# Pairing with an exposed strand on a DUF2642 protein

The edge of a β-strand poses a double problem for a binder. Its backbone offers hydrogen bonds only to a partner in the proper register, while its side chains point alternately to opposite faces, each needing a complementary surface. On the DUF2642 domain-containing protein from Domibacillus, the strand in question was largely hydrophobic, with a helix on one side and a partly acidic patch on the other.

Target sequence: MSSSSQDDQNIEHQEKRCDCCCIPGLESELKKLESQVISVITKSDIEFTGRLIRVDSYILVLKDIDEPTPTFIYISLCEISAFIFITPLNS

Starting binder, a 64-residue minibinder: QKLYKLFFRIGDFRVYISVPAENEEEYLELKRALGEFSGSPVSDIRTVIKIIRRFRRRRRRRRR

Co-folded model of the target and the binder:
Amino acid sequence: MSSSSQDDQNIEHQEKRCDCCCIPGLESELKKLESQVISVITKSDIEFTGRLIRVDSYILVLKDIDEPTPTFIYISLCEISAFIFITPLNS
Amino acid sequence: QKLYKLFFRIGDFRVYISVPAENEEEYLELKRALGEFSGSPVSDIRTVIKIIRRFRRRRRRRRR
Repeated sequence: MSSSSQDDQNIEHQEKRCDCCCIPGLESELKKLESQVISVITKSDIEFTGRLIRVDSYILVLKDIDEPTPTFIYISLCEISAFIFITPLNS
Repeated sequence: QKLYKLFFRIGDFRVYISVPAENEEEYLELKRALGEFSGSPVSDIRTVIKIIRRFRRRRRRRRR
């Protein structure tokens, strides 16, 4: 395991938070859904549905599953109004 | 803002909805709106998405 610590540098560098990104747990909850198909509704009232490819501190990336060509959608975490995950009941 | 989570069963599916909201009142109003439509034969995710979009749009225009 690497000995480098992200906390020391990132915490000190990011003591200031933007108001739109100050939602506790947003990134971590989205990361739990990586590789799953989700729907995201933005603050501009647009719905995107796709497979969640990755999430970082600033954005998420969806792959459109309905298009024959690969289409990737980049959404700022600050623009998220809601996100939805659906799974079969038999968990 | 906080991240609020809602859980519903629609047919043979579990539906998990996560909503950033400014306050508890906004969350409770959304939960009630979704409950009104999920208590009967609401059968698909598109209806749930429409309710969320309509509710979020109305909240931006109206205060209280």

Nothing here was measured: the structures were predicted, and every verdict on binding was inferred from them.

In the starting model, the binder's second strand paired with the target from Phe83 to Leu89. Its first strand reached the target helix at Leu26 and Glu29, and its second helix lay over target Ile41, Ile84, Ile86 and Asp45. Each mutant was made from the baseline, the best design up to that point, and compared with it.

## The paired strand and the helix beside it

The first mutant was Y16I+I17W. Binder Tyr16 had shared backbone hydrogen bonds with target Phe85 and rested against its ring, while Ile17 touched target Ile84. The calculation was indifferent to the pair, and the baseline stood. Ile16 kept the backbone pairing without the ring contact, and Trp17 reached both Ile41 and Ile84 of the target. Binder Ile49 and Ile52 gave up contacts with those same residues, so hydrophobic contact may simply have been redistributed.

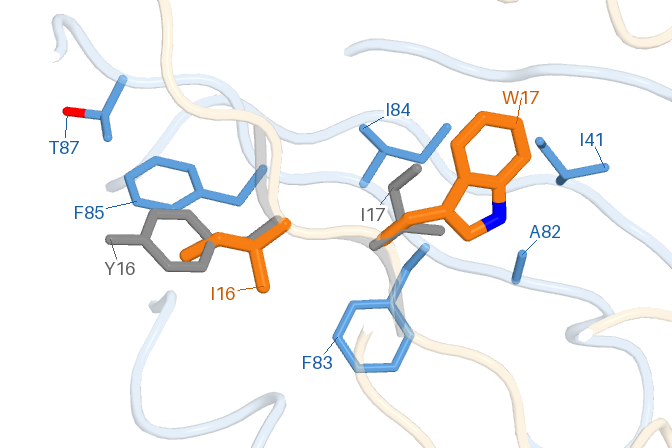
Y16I+I17W is shown near target Ile41, Ile84 and Phe85, with old side chains gray, new ones orange and target residues blue. Only one of the repeated predictions is pictured each time, with dashes for its possible hydrogen bonds; the text follows the consensus of the predictions, so the two can differ.

I17N+I52Y altered two binder isoleucines that met target Ile84, with Ile52 also touching target Ile41. This mutant was strongly disfavored by the calculation and set aside. No reliable complex emerged. A polar amide at 17 or a bulky ring at 52 could each have disturbed the hydrophobic cluster, and their effects could not be separated.

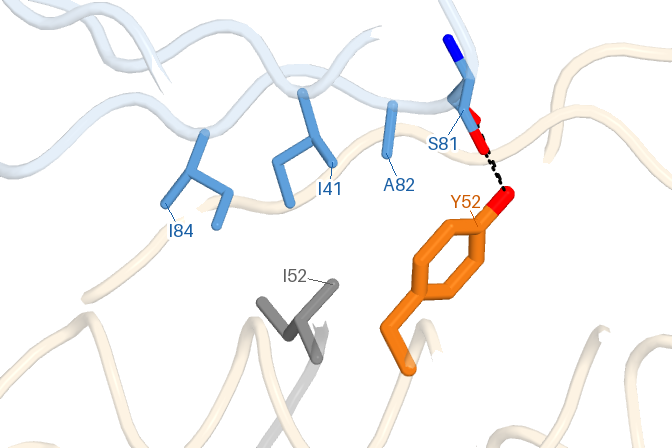
I52Y is shown beside target Ile41, Ala82 and Ile84.

In K2R+R57N, binder Lys2 had only grazed target Ile23, whereas Arg57 formed a salt bridge with target Asp45. The calculation preferred neither version, so the baseline was kept. Arg2 remained peripheral. Asn57 lay against target Lys43 and hydrogen-bonded to target Asp45, Ser81 and the Thr42 backbone, suggesting that neutral polar contacts could stand in for the charge pair.

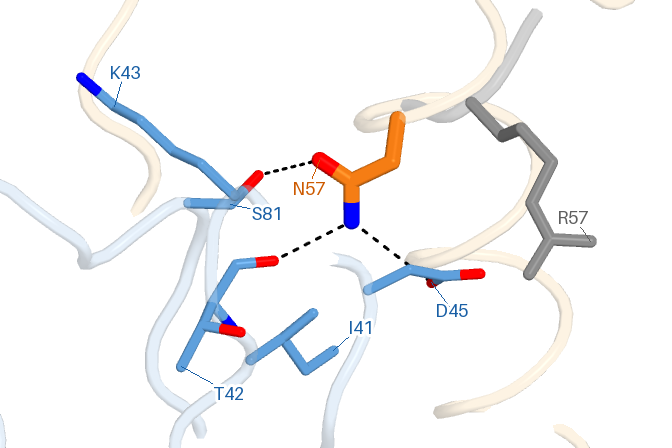
R57N is shown among target Thr42, Lys43, Asp45 and Ser81.

F13R+S18I changed both ends of the pairing. Binder Phe13 had covered target Ile86 and Pro88, and Ser18 had met target Phe83 through backbone hydrogen bonds and direct contact. The calculation disfavored the combination heavily, and it was dropped. With no dependable pose to inspect, one possible explanation was the cost of placing a charge against a nonpolar patch, though the branched Ile18 may also have fitted poorly.

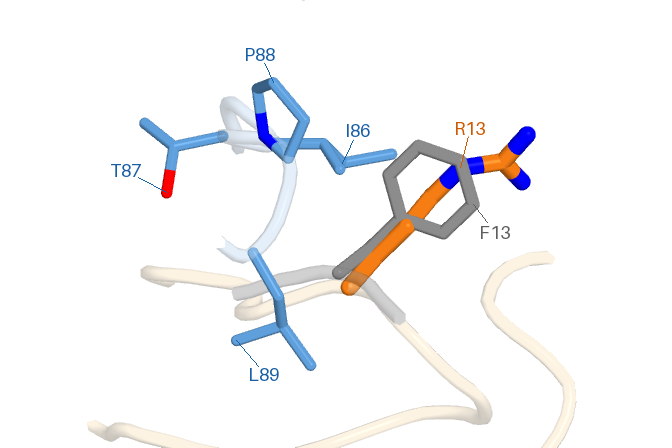
F13R is shown next to target Ile86, Thr87, Pro88 and Leu89.

V15W+V19Q replaced binder Val15, which leaned on target Ile86, and Val19, which brushed target Ser81 and Ala82. It was sharply disfavored and went no further. The prediction could not place this binder with confidence. Both valines lay on the same face of the strand, where an indole may have been too large or a glutamine too polar.

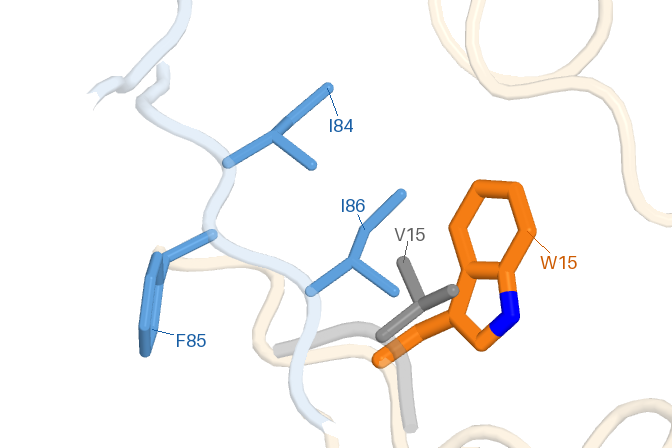
V15W is shown alongside target Ile84, Phe85 and Ile86.

## The rim of the helix and the hairpin turn

I49Y+R60Q concerned the binder's second helix, where Ile49 touched target Ile41, Glu47 and Ile84, and Arg60 just reached target Lys43. The mutant came out level with the baseline, which stayed. In a shifted pose, Tyr49 lay across target Val37, Ile38, Ser39, Thr49 and Ile86 and hydrogen-bonded to the Val37 backbone, while Gln60 met target Asp45. Binder Ile52 and Arg53 lost touch with target Ile41, which may have offset the gains.

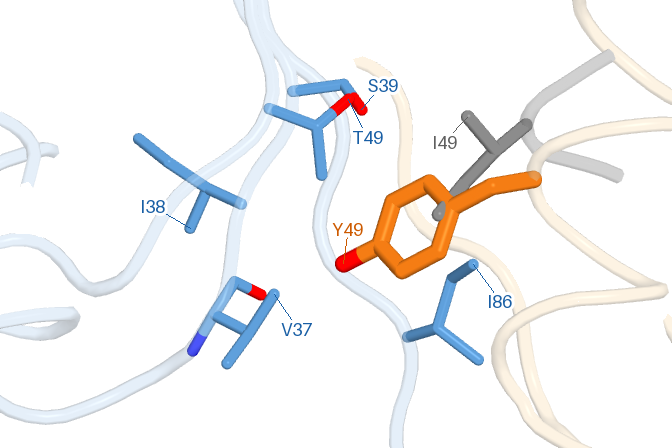
I49Y is shown near target Val37, Ser39, Thr49 and Ile86, with the old binder superimposed on the new pose.

D12E+R14E lay by the hairpin turn. Binder Asp12 had paired with the backbone of target Leu89. Arg14 had paired with target Thr87, touched both residues and hydrogen-bonded to the Leu89 backbone. Neither favored nor disfavored, the mutant was not adopted. Both glutamates preserved the backbone pairing, although Glu14 lost the extra bond to Leu89 and the side contact with Thr87. Tolerance of a charge reversal suggested that the main chain mattered most here.

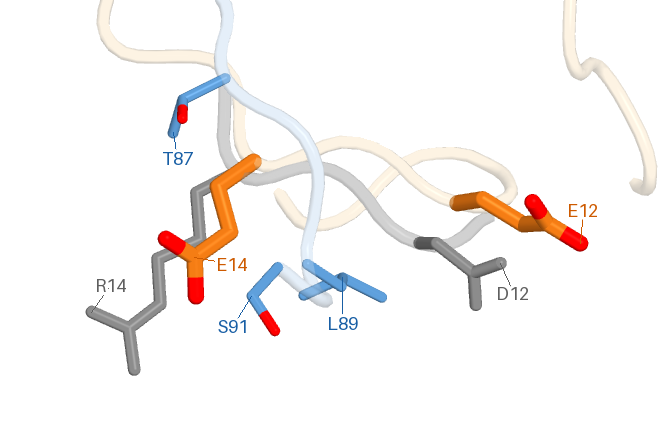
D12E+R14E is shown beside target Thr87, Leu89 and Ser91.

R9E+I49R replaced binder Arg9, which rested on target Leu89, together with Ile49, the neighbor of target Ile41, Glu47 and Ile84. The calculation registered little difference, leaving the baseline in place. Glu9 still touched Leu89, and Arg49 met target Thr49 instead of the old partners. Salt bridges appeared from binder Glu22 to target Lys43 and from binder Arg53 to target Glu47, perhaps compensating for lost hydrophobic contact.

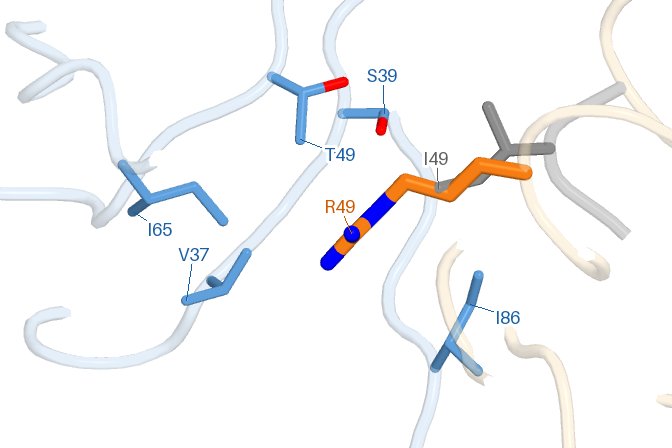
I49R is shown near target Val37, Ser39 and Thr49, with the old binder overlaid on the new pose.

K5P+D12S removed binder Lys5, the salt-bridge partner of target Glu29, and changed Asp12, whose backbone bonded to target Leu89. The calculation came down firmly against it, and it was discarded. No trustworthy arrangement was found. Proline was the likelier cause, since it lacks an amide hydrogen and could have distorted the first strand, but it was not tested alone.

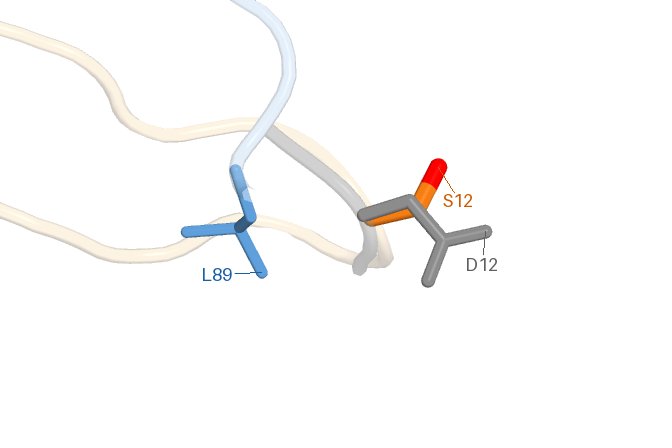
D12S is shown next to target Leu89.

In G11D+I49L, binder Gly11 had only skimmed target Leu89, while Ile49 again started from contacts with target Ile41, Glu47 and Ile84. The result was disfavored and not retained. Asp11 stayed marginal, Leu49 touched only Ile84, and binder Arg53 lost its salt bridge to target Asp45. Because position 49 had accepted larger changes, losing a flexible glycine in the turn was a plausible cause, although the altered helix contacts could also have contributed.

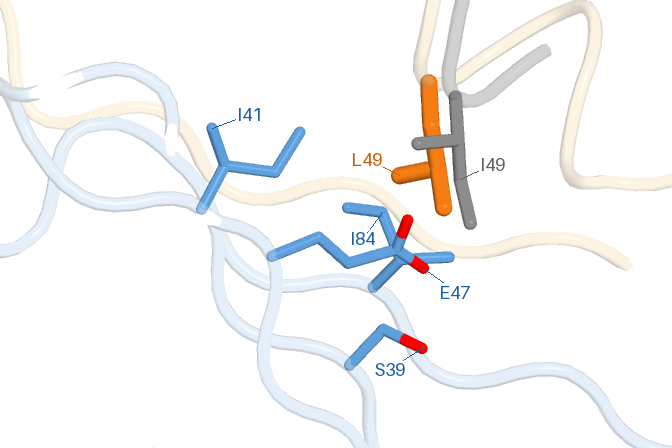
I49L is shown among target Ser39, Ile41, Glu47 and Ile84.

## The hydrophobic faces of the strand

F13M was a single replacement of the binder ring that covered target Ile86 and Pro88. The calculation treated it as roughly equivalent, and the baseline was unchanged. Met13 kept the contact with Ile86 alone, implying that neither aromaticity nor contact with Pro88 was essential.

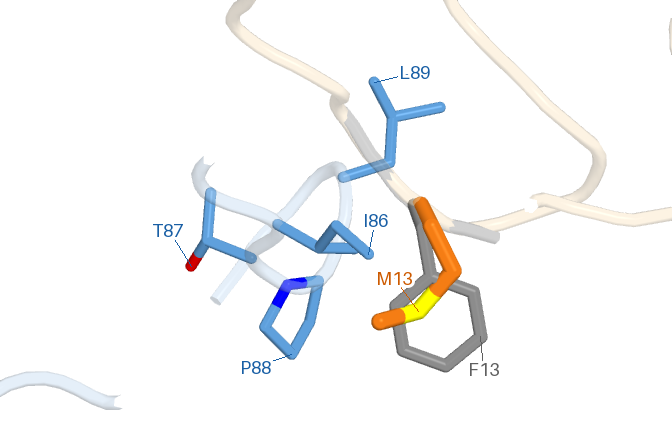
F13M is shown beside target Ile86 and Pro88.

I52T changed only the binder isoleucine lying against target Ile41 and Ile84. It was strongly disfavored by the calculation and rejected. The binder no longer had a well-defined placement. Threonine retains the branching of isoleucine but is shorter and carries a hydroxyl, so this site appeared to need a well-fitted nonpolar group. That reading also suited the earlier Tyr52 mutant.

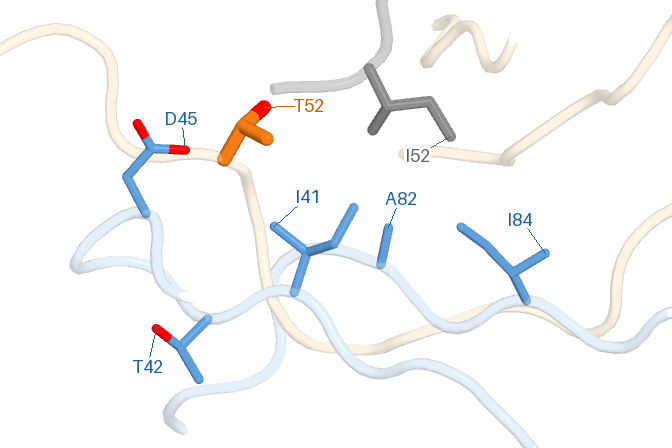
I52T is shown near target Ile41, Ala82 and Ile84, with the mutant laid onto the earlier design's pose.

D12G+S18F altered binder Asp12 and Ser18, the backbone partners of target Leu89 and Phe83. The outcome was essentially a tie, and the baseline held. Both pairings survived, and Phe18 touched target Glu29 as well as Phe83. The salt bridge from binder Lys5 to Glu29 disappeared, so the ring may have gained contact at the expense of a charge pair.

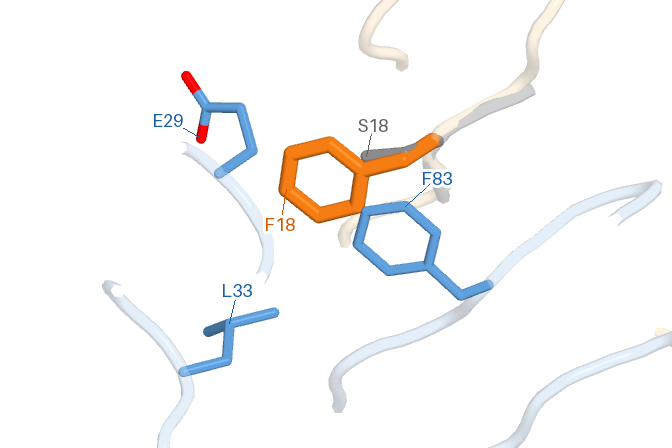
S18F is shown among target Glu29, Leu33 and Phe83.

P20I replaced the binder proline at the end of the second strand, which had touched target Ile23. The calculation favored this mutant, and it became the baseline. Ile20 contacted target Ile23, Leu26 and Ile80 and formed a backbone hydrogen bond with target Ser81. Unlike proline, it had an amide hydrogen to donate and could extend the strand pairing. That bond and the added hydrophobic contact probably outweighed a new, unfavorable approach of binder Lys5 to target Lys32.

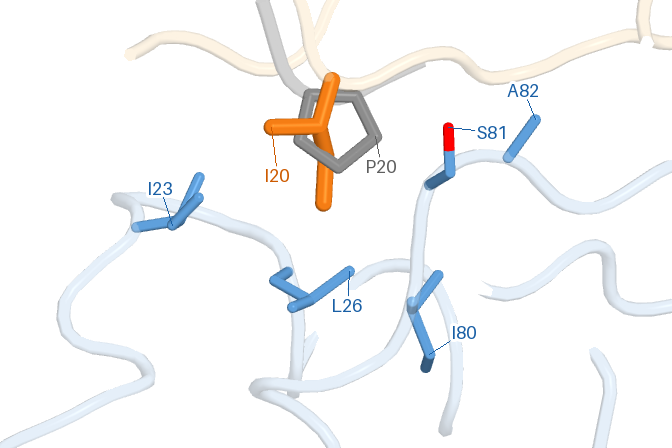
P20I is shown with target Ile23, Leu26, Ile80 and Ser81.

F13L+R56L exchanged binder Phe13, over target Ile86 and Pro88, and Arg56, which hydrogen-bonded to target Ser81. The pair was favored by the calculation and carried forward. Leu13 retained contact with Ile86, while Leu56 settled against target Ile41 and Ser81. Leucine at 56 may have enlarged the nonpolar cluster around binder Ile52, but neither replacement could be credited separately.

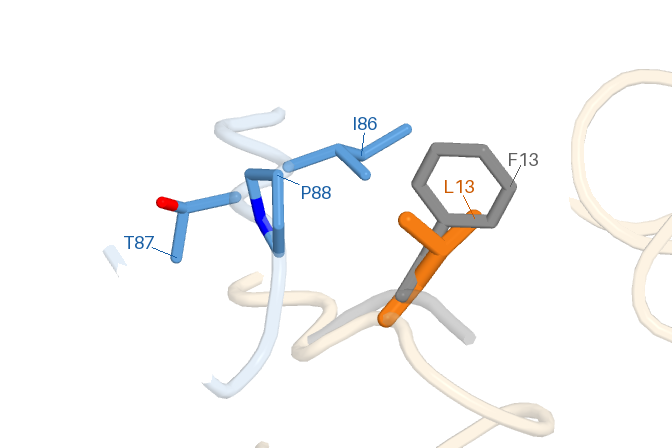
F13L is shown next to target Ile86, Thr87 and Pro88.

In I20E+R57L, binder Ile20 had touched target Ile23, Leu26 and Ile80 and paired with target Ser81, and Arg57 had bridged to target Asp45. No clear preference emerged, so the baseline kept both residues. Glu20 lost Leu26 and Ile80 but preserved the Ile23 contact and the backbone bond, while Leu57 made no lasting contact. This suggested that the benefit of P20I came largely from the backbone, and that the Arg57 salt bridge was dispensable.

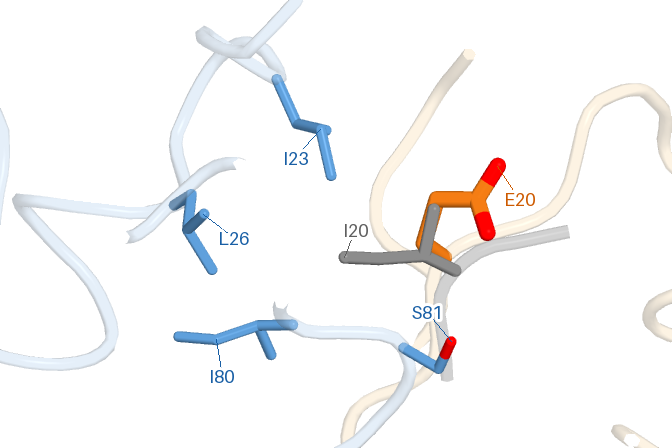
I20E is shown beside target Ile23, Leu26, Ile80 and Ser81.

I17V+S18F changed adjacent binder residues on opposite faces, Ile17 against target Ile84 and Ser18 paired with target Phe83. The calculation favored the mutant, which took over as the baseline. Val17 still met Ile84. Phe18 kept the backbone pairing and lay against Phe83 and target Leu33, a more hydrophobic partner than the Glu29 it had met earlier. That setting may have helped, but both the accompanying replacement and the baseline differed, so the ring's share remained uncertain.

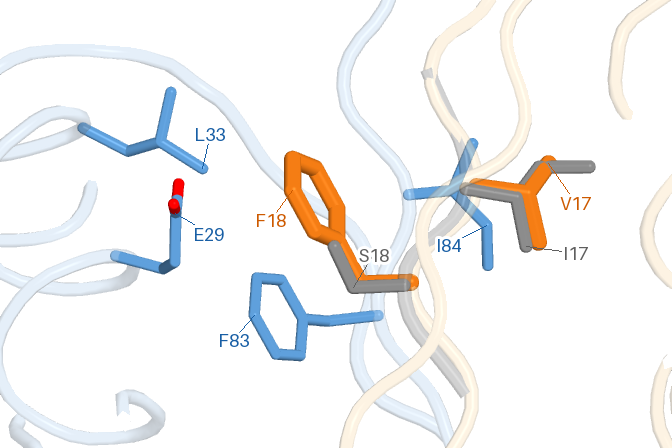
I17V+S18F is shown with target Glu29, Leu33, Phe83 and Ile84.

V19A shortened binder Val19, which by then rested on target Ala82. This replacement was disfavored, and valine stayed. Ala19 made only glancing contact with target Ser81 and Ala82. Valine probably filled the space better and, being β-branched, supported the strand conformation.

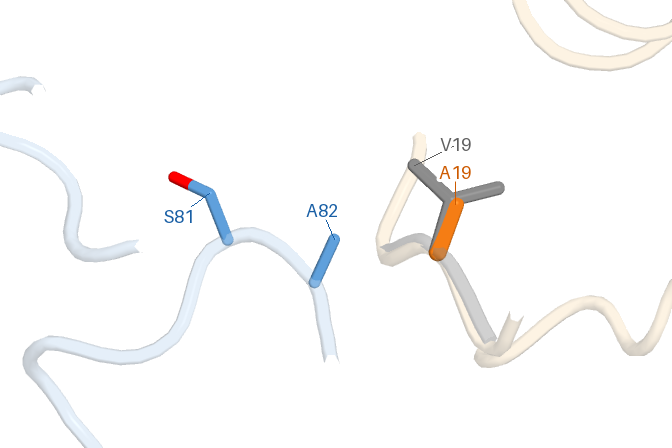
V19A is shown near target Ser81 and Ala82.

## The arginine-rich end of the helix

R59A+R61A removed two binder arginines that had no persistent contact with the target. The calculation favored the change, and it was adopted. The alanines made no steady contact either, so the interface did not explain the result. Less repulsion among the crowded arginines may have steadied the helix.

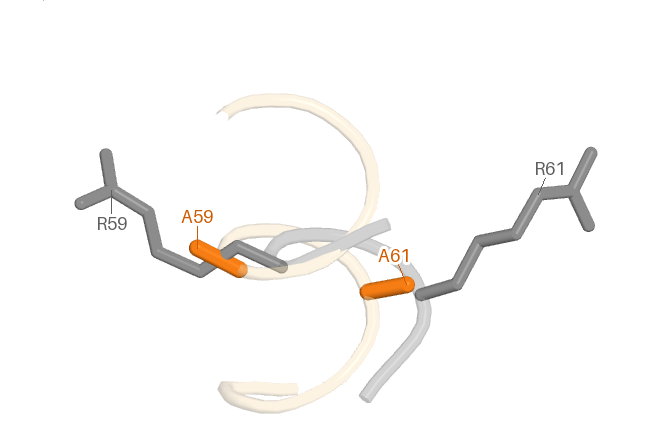
R59A+R61A is shown with no target residue close enough to be drawn.

## The interface as a whole

That last baseline was the best design overall. It carried F13L+I17V+S18F+P20I+R56L+R59A+R61A, was strongly favored over the starting binder, and had a confidently predicted interface.

Final binder: QKLYKLFFRIGDLRVYVFVIAENEEEYLELKRALGEFSGSPVSDIRTVIKIIRRFLRRARARRR

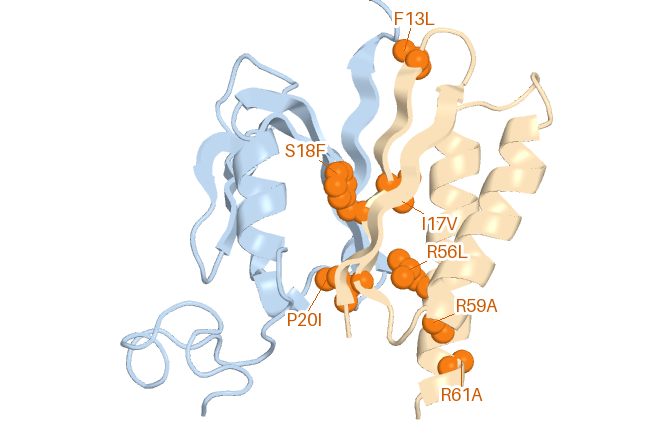
The whole final complex is shown with the target pale blue, the binder pale orange and side chains that differ from the start as orange spheres.

Above all, the predictions favored continuous strand pairing, with binder positions 12, 14, 16, 18 and 20 bonded to the backbone of target Leu89, Thr87, Phe85, Phe83 and Ser81. Side chains at 12, 14 and 16 could vary, whereas position 20 did better with a residue able to donate a backbone hydrogen bond. Phenylalanine at 18 suited target Phe83 and Leu33 when accompanied by Val17.

On the opposite face, the predictions favored moderate-sized nonpolar residues: Leu13 and Val15 against target Ile86, Val17 against Ile84, and Val19 against Ala82. The binder helix completed this surface with Ile52 on target Ile41 and Ile84, and Leu56 beside it. Individual charges at binder positions 9, 14 and 57 appeared negotiable, and trimming the arginine-rich tail was favored.

The clearest changes to avoid were threonine at 52 and alanine at 19, each disfavored alone, and a return to proline at 20. Evidence from paired replacements also advised caution with proline at 5, aspartate at 11, bulky rings at 15 or 52, isoleucine at 18, and polar or charged side chains at 13, 17 and 19.